Designing a Minibinder for an ABM Domain-Containing Protein

The binder covers a small surface on an ABM domain-containing protein from Actinomycetota, formed by two loops and the strands beside them. One stretch carries lysines, acidic residues and a proline, while the other offers a tyrosine between two glycines.

Target sequence: MHTSVRKYKVDPEQMEELIRRVDETFAPRVEAMPGFVAYELLDCGYGIVLTITTCHDREAAERSVELAADFVGRELEGIEIERVEATIGEVAVSRALAEMLEPTRA

Starting binder, a helical design of 83 residues: MSILERLIKAAFEVFAAYKKGELANEPAEEFKEAWKESGLSAEEAKELLKEQFKKLVETNGGYKPKDIDSFLRYVNYLLKKFR

Backbone model:
């Protein structure tokens, strides 16, 4: 398995709208991608976002990065967002519980 | 350090962390505390920070004139958040 970790700066006043568009549009789209395993968007506060996408292999993880870039370019018009880092790594250790599938918003 | 100097420093640290894509939780909390202690209105704090950031742009190469608008939008966000 391979995980893509991407970091973004977003206008912090647009964070709620960003989360809504990701949840409604991008998350279903990446979930339907062949080789998909898991997706998380972390609101790190103050306009910093991390996204974590795990796929079956490196090629699928690379496609997920392209899918995200396409989403940002086409579906986030009017949102001030910039990708500041992107890294793909092989998953060497993994643990998860089913609770990962039902996040509670604070 | 005066309360106004604390406020200015915290605002610059929050913005610098944001620009680098780094977590800003610690300087943001200091901004909140310094603003509260300053007794400044949101508009007074914004004017102070605007003037101080303009000086920063003029006196070193860390920021460009285009960053002034970005800084002011970010300051407005902090003032609304901690109001």
């Amino acid at each position: 398995m391979h995980t893509s970790v991407r970091k973004y700066k977003v206008d912090p006043e647009q964070m709620e709208e960003l989360i809504r568009r990701v949840d409604e549009t991008f998350a279903p789209r990446v979930e339907a991608m062949p080789g998909f395993v898991a997706y998380e968007l972390l609101d790190c506060g103050y306009g910093i976002v991390l996204t974590i996408t795990t796929c079956h292999d490196r090629e699928a993880a690379e496609r997920s990065v392209e899918l995200a870039a396409d989403f940002v370019g086409r579906e986030l018009e009017g949102i001030e967002i910039e990708r500041v880092e992107a890294t793909i790594g092989e998953v060497a250790v993994s643990r998860a519980l089913a609770e990962m599938l039902e996040p509670t918003r604070a | 350090m005066s309360i106004l100097e604390r406020l200015i420093k915290a605002a610059f640290e929050v913005f610098a962390a944001y620009k680098k894509g780094e977590l800003a939780n610690e300087p943001a909390e200091e901004f909140k505390e310094a603003w509260k202690e300053s007794g400044l209105s949101a508009e007074e704090a914004k004017e102070l920070l605007k003037e101080q950031f303009k000086k920063l742009v003029e006196t070193n190469g860390g920021y460009k004139p285009k960053d002034i608008d970005s800084f002011l939008r970010y300051v407005n966000y902090l003032l609304k958040k901690f109001r």

At the outset, binder Tyr18 in helix 1 lies against target Lys9, Val10 and Gly47. The following binder loop passes target Lys7 and Cys44, and helices 2 and 4 gather around target Tyr46. All structures and outcomes here are computed predictions, and none has been confirmed by experiment. Every substitution is made in the binder, on the current lead, which at first is the starting design.

1. Problem: What does Tyr77Ile do in helix 4? Solution: It comes out far behind in the prediction. Binder Tyr77 rests against target Pro12, Glu13 and Tyr46, spanning both loops, whereas the variant cannot be placed reliably. A shorter, branched side chain probably cannot cover the same span.

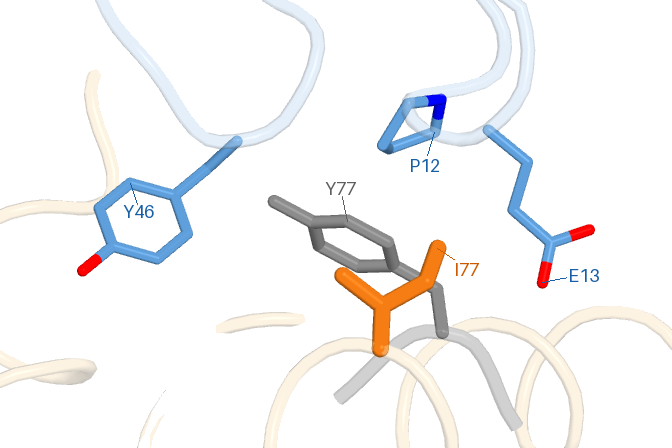
Tyr77Ile is shown by target Pro12, Glu13 and Tyr46, with the old side chain gray, the new one orange and target residues blue. Only one of the repeated predictions is pictured each time, with dashes for its possible hydrogen bonds; only those that persist from model to model count as bonds in the text.

2. Problem: How do Ala34Leu in helix 2 and Tyr74Gln in helix 4 fare together? Solution: Predicted binding is about unchanged. Binder position 34 has no lasting contact either way. Binder Tyr74 meets target Pro12 and Tyr46 and hydrogen-bonds to the latter's backbone, while glutamine only grazes them. New contacts from binder Tyr18 and Arg73 to target Asp11 may offset the losses.

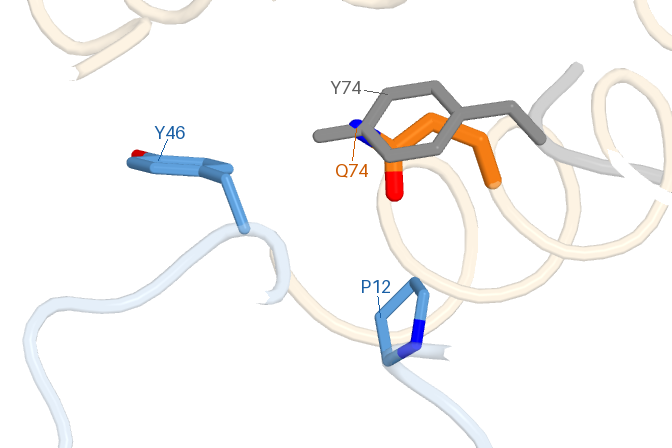
Tyr74Gln appears beside target Pro12 and Tyr46.

3. Problem: What follows from Tyr18Leu with Tyr77Phe? Solution: The variant is far less likely to bind, by the model, and has no dependable placement. Leucine cannot reproduce the bond from binder Tyr18's hydroxyl to the backbone of target Val10, and binder position 77 also loses its hydroxyl. Either substitution could be responsible.

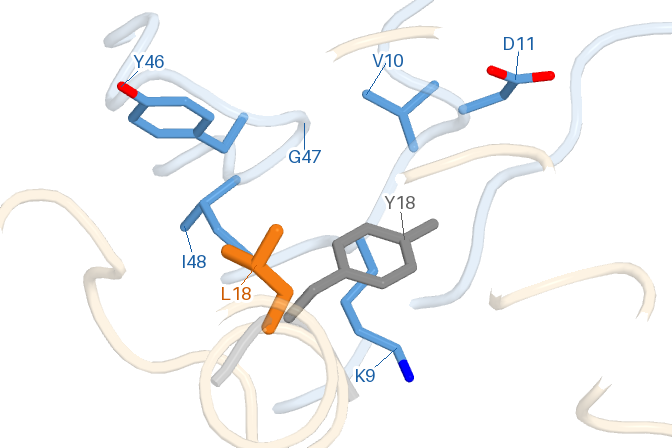
Tyr18Leu is drawn with target Lys9, Val10, Tyr46 and Gly47.

4. Problem: What if the loop takes Leu23Ala and helix 4 takes Tyr77Arg? Solution: Predicted binding is greatly reduced, and the docking becomes uncertain. Alanine shortens the side chain that meets target Cys44, and arginine puts a flexible, charged group where a ring meets target Pro12 and Tyr46. Variant 1 suggests that losing the ring could be enough.

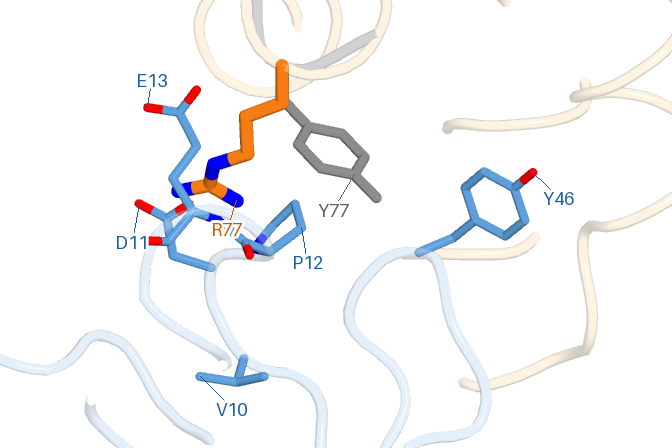
Tyr77Arg is laid onto the earlier design's pose, near target Pro12, Glu13 and Tyr46.

5. Problem: How does the design respond to Glu22Val and Tyr74Val? Solution: It falls far behind in the prediction, without a trustworthy complex. Binder Glu22, in the loop, only brushes target Ile48. Valine at binder position 74 may be too short for target Pro12 and is a poor helix former, but the two effects cannot be separated.

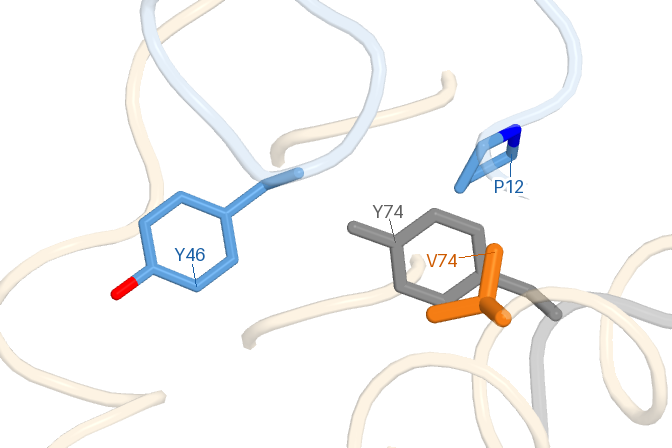
Tyr74Val sits alongside target Pro12 and Tyr46.

6. Problem: What does Leu23Pro do to the binder loop? Solution: Predicted binding stays about level. Leucine leans on target Cys44, while proline makes no consistent contact, and binder Lys80 also stops nestling against target Glu13. Both contacts appear dispensable in this setting.

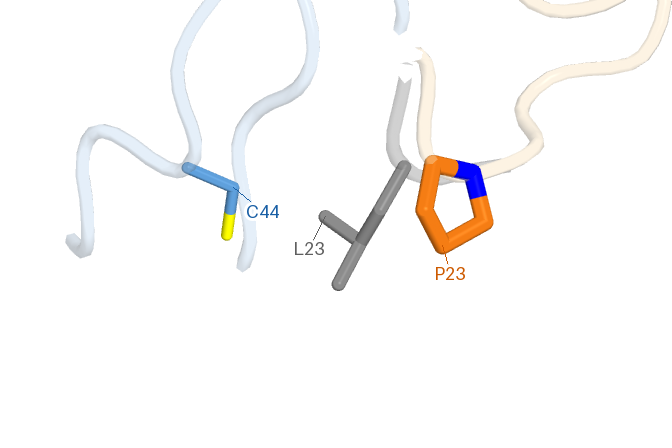
Leu23Pro is pictured with target Cys44.

7. Problem: What happens when Glu22Val is paired with Phe82Met, near the end of helix 4? Solution: This variant is less likely to bind, by the model, and its position on the target is unclear. It gives up the ring that binder Phe82 sets against target Tyr46. Both variants containing Glu22Val lose ground, which casts suspicion on that substitution without isolating it.

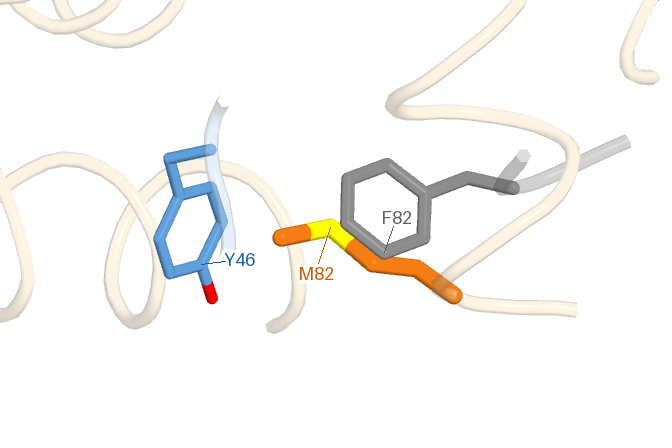
Phe82Met is seen next to target Tyr46.

8. Problem: What is the effect of Tyr77Pro? Solution: Predicted binding is sharply reduced, and no convincing arrangement emerges. Proline removes the ring that touches target Pro12, Glu13 and Tyr46. Because it lacks a backbone amide hydrogen, it may also distort helix 4.

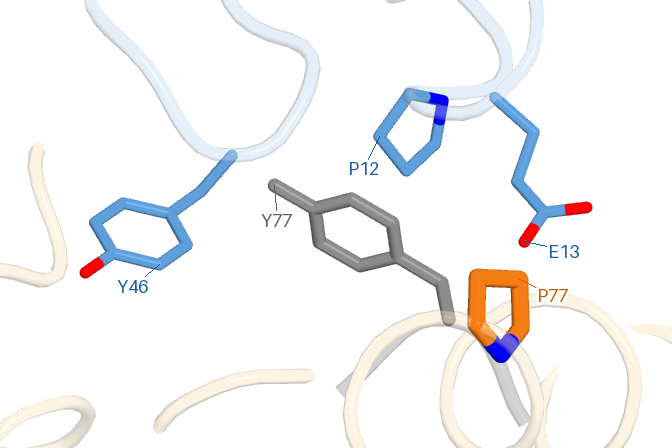
Tyr77Pro is overlaid on the earlier design's pose, with target Pro12, Glu13 and Tyr46.

9. Problem: How does Lys81Leu in helix 4 compare with the current lead? Solution: The two come out about even in the prediction. Both side chains lie against target Tyr46, so the hydrocarbon portion of lysine probably matters more than its charge. Elsewhere, some contacts with target Lys7 and Lys9 disappear at no evident net cost.

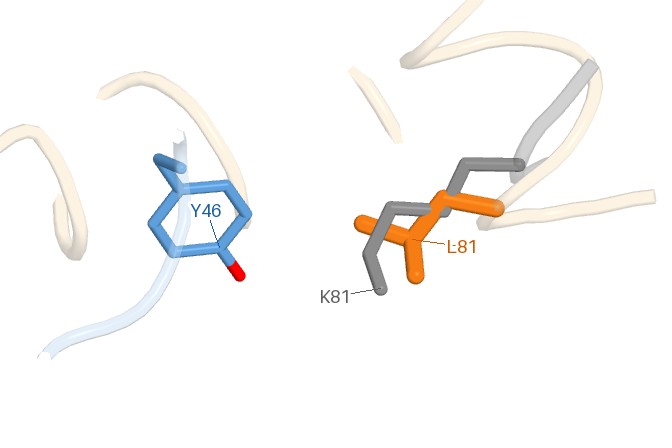
Lys81Leu is displayed with target Tyr46.

10. Problem: What comes of Tyr18Phe together with Tyr77Leu? Solution: By the model, the variant is much less likely to bind and cannot be docked with assurance. Phenylalanine keeps a ring but lacks the hydroxyl for target Val10, while leucine offers target Pro12 and Tyr46 no aromatic face. The cost of the hydroxyl alone remains unknown.

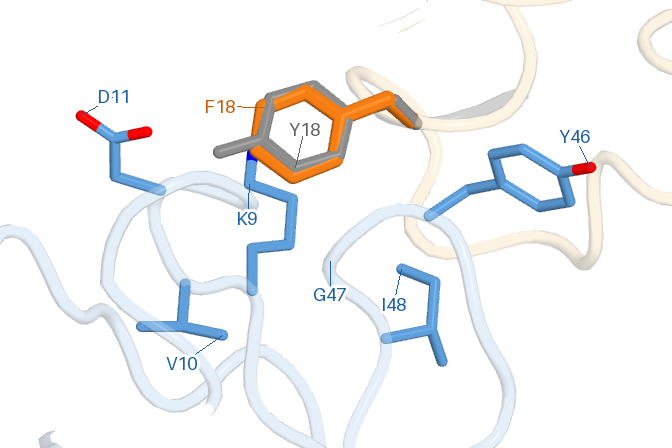
Tyr18Phe appears among target Lys9, Val10, Asp11 and Gly47.

11. Problem: And what of Tyr18Ile with Tyr77Asn? Solution: The pair lands far behind in the prediction, leaving no reliable contacts to inspect. The binder loses one ring beside target Lys9 and Gly47 and another beside target Pro12 and Tyr46. The smaller replacements presumably fill neither space.

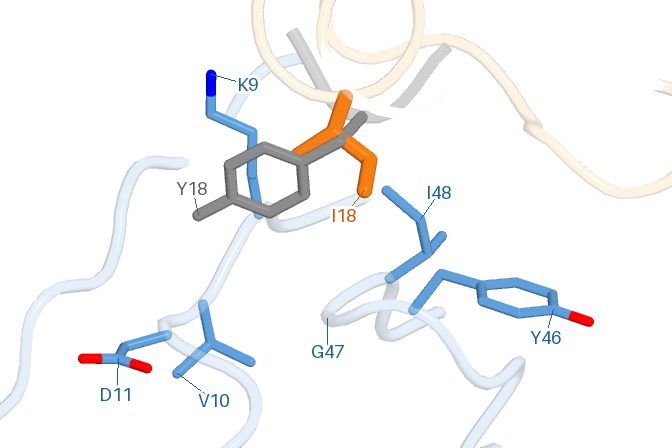
Tyr18Ile is shown near target Lys9, Val10, Gly47 and Ile48.

12. Problem: What does Tyr74Met do on its own? Solution: Predicted binding is improved, and this variant replaces the starting design as the current lead. Methionine keeps the contact with target Pro12 but gives up tyrosine's contact and hydrogen bond with target Tyr46. Binder Arg73 settles against target Asp11 and Glu13, while binder Tyr77 and Lys80 ease off that glutamate. A flexible, unbranched, nonpolar chain may fit best here, consistent with the glutamine and valine variants.

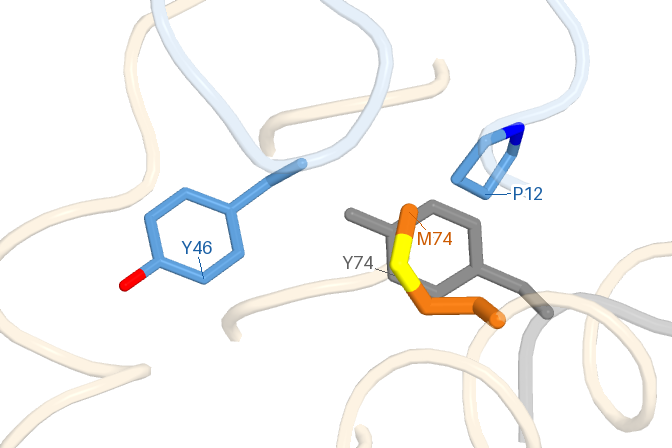
Tyr74Met is drawn beside target Pro12 and Tyr46.

13. Problem: With binder Met74 in place, how do Leu23Pro and Ala24Gly fare? Solution: They come out ahead in the prediction, and both join the current lead. Binder Leu23 by now touches target Ile48, and proline reaches both that residue and target Cys44. Glycine loosens alanine's contact with target Tyr46, and binder Glu22 gains a salt bridge to target Lys7. Since proline makes little difference in variant 6, it may need the flexible glycine or Met74, or glycine may supply the gain itself.

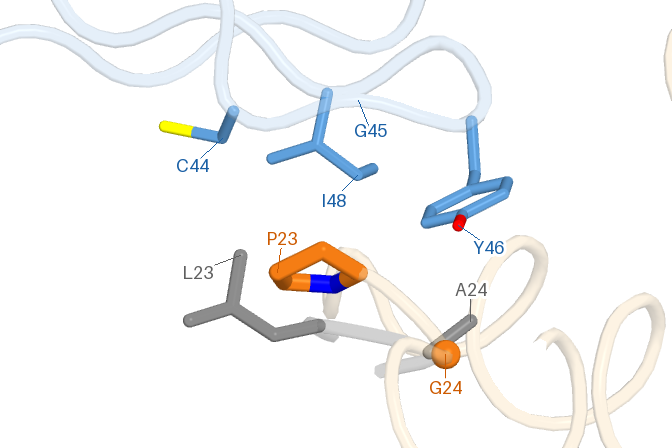
Leu23Pro and Ala24Gly are pictured with target Cys44, Gly45, Tyr46 and Ile48.

14. Problem: What results from Arg73Pro and Phe82Leu in helix 4? Solution: The variant is about as likely to bind, by the model, and is not carried forward. Arginine's salt bridges to target Asp11 and Glu80 give way to proline resting on target Asp11 and Glu13, so those bridges seem replaceable. Binder position 82 only skims target Tyr46 before and after.

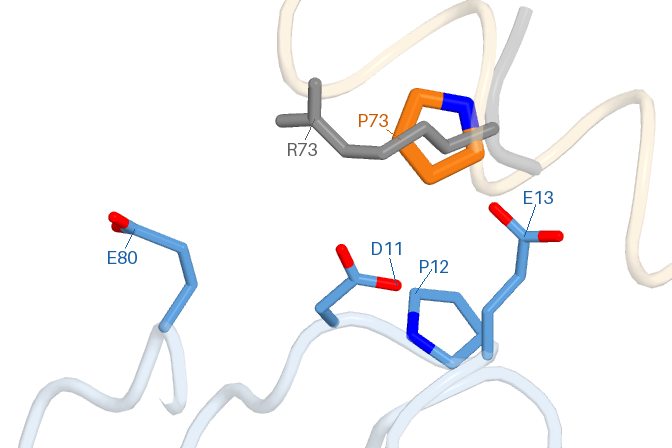
Arg73Pro is seen with target Asp11, Pro12, Glu13 and Glu80.

15. Problem: What does Tyr18Asp do in helix 1? Solution: Predicted binding drops steeply, and no credible complex forms. In the current lead, binder Tyr18 fits against target Lys9, Pro12 and Gly47 and bonds to the backbone of target Val10. Short, charged aspartate probably can neither fill that space nor reach that backbone. Here the loss belongs to this position alone.

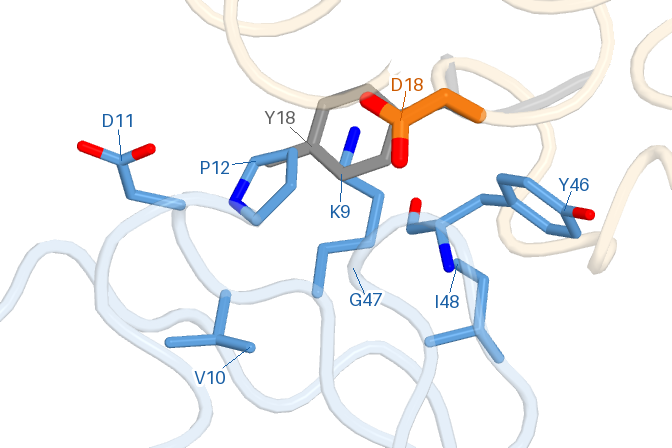
Tyr18Asp is superimposed on the earlier design's pose, by target Lys9, Val10, Pro12 and Gly47.

16. Problem: How does the loop respond to Gly21Val and Glu22Asp? Solution: The variant trails far behind in the prediction, with its placement in doubt. In the current lead, binder Gly21 makes a backbone hydrogen bond to target Lys7, and binder Glu22 pairs with that lysine's charge. Valine may resist a turn that glycine allows, and aspartate may fall short, but neither is tested alone.

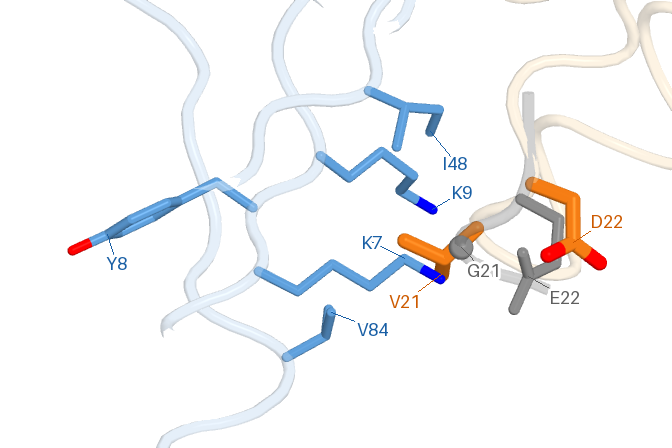
Gly21Val and Glu22Asp appear near target Lys7, Tyr8, Lys9 and Ile48.

17. Problem: What do Asn25Glu and Ala28Gly do in helix 2? Solution: The variant is more likely to bind, by the model, and becomes the current lead. Binder position 25 stays at the fringe of target Tyr46, and glycine largely gives up alanine's contact with that ring. Binder Val14 now meets the ring as binder Met74 loses a contact with it. The helices may have resettled, but the contacts do not clearly explain the gain.

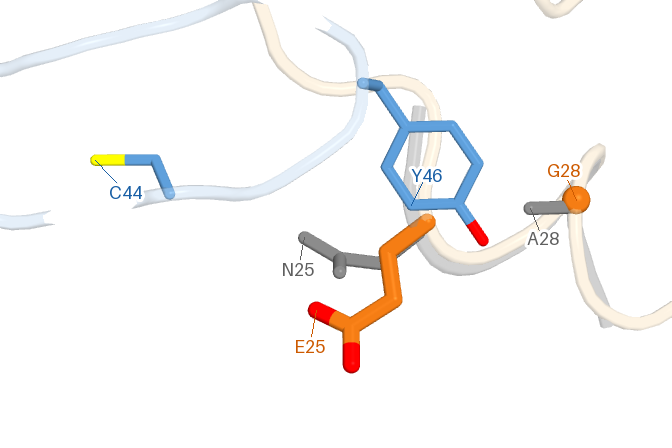
Asn25Glu and Ala28Gly are displayed with target Cys44 and Tyr46.

18. Problem: Where do Val14Ile in helix 1 and Gln52Ala in helix 3 leave the design? Solution: Predicted binding is essentially unchanged, so the current lead stands. Isoleucine meets target Tyr46 as valine does, apparently gaining little from its extra carbon. Binder position 52 has no persistent contact in either form.

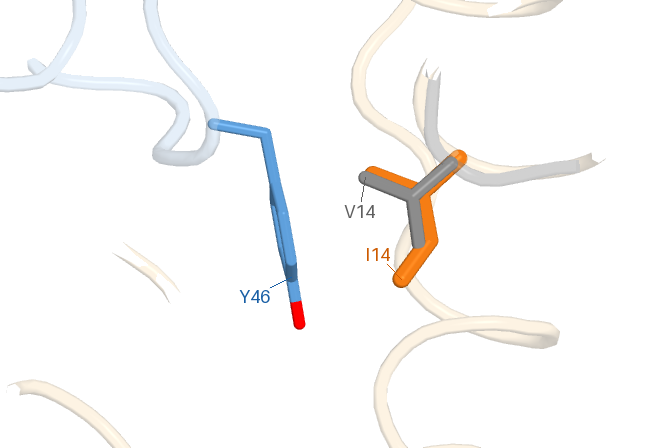
Val14Ile is shown beside target Tyr46.

The best design overall is variant 17, which carries Leu23Pro, Ala24Gly, Asn25Glu, Ala28Gly and Tyr74Met. It comes out far ahead of the start in the prediction, and its interface is modelled with confidence.

Final sequence: MSILERLIKAAFEVFAAYKKGEPGEEPGEEFKEAWKESGLSAEEAKELLKEQFKKLVETNGGYKPKDIDSFLRMVNYLLKKFR

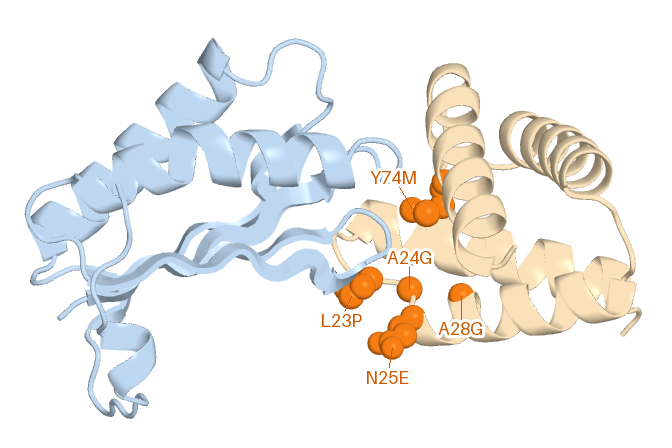
The whole final complex shows the target in pale blue and the binder in pale orange, with side chains that differ from the start as orange spheres.

What, then, does this target want from a binder? The predictions favor two tyrosines that each span the target's loops and hydrogen-bond to its backbone. In the final design, binder Tyr18 bonds to target Val10, and binder Tyr77 bonds to target Tyr46 while touching target Pro12. Around target Tyr46, binder Val14, Leu78 and the stem of Lys81 supply a nonpolar surface, with some freedom in side chain at positions 14 and 81.

The predictions also favor methionine at binder position 74, against target Pro12, and a binder loop of Gly21, Glu22, Pro23 and Gly24, which holds target Lys7 and covers target Cys44 and Ile48. Binder Glu25 and Gly28 are favored as a pair, for reasons that remain unclear.

The clearest thing to avoid is replacing binder Tyr18 or Tyr77, since every variant that does so has far weaker predicted binding. Valine at binder positions 21, 22 or 74, aspartate at 22 and methionine at 82 also warrant caution, although each is seen only alongside another substitution.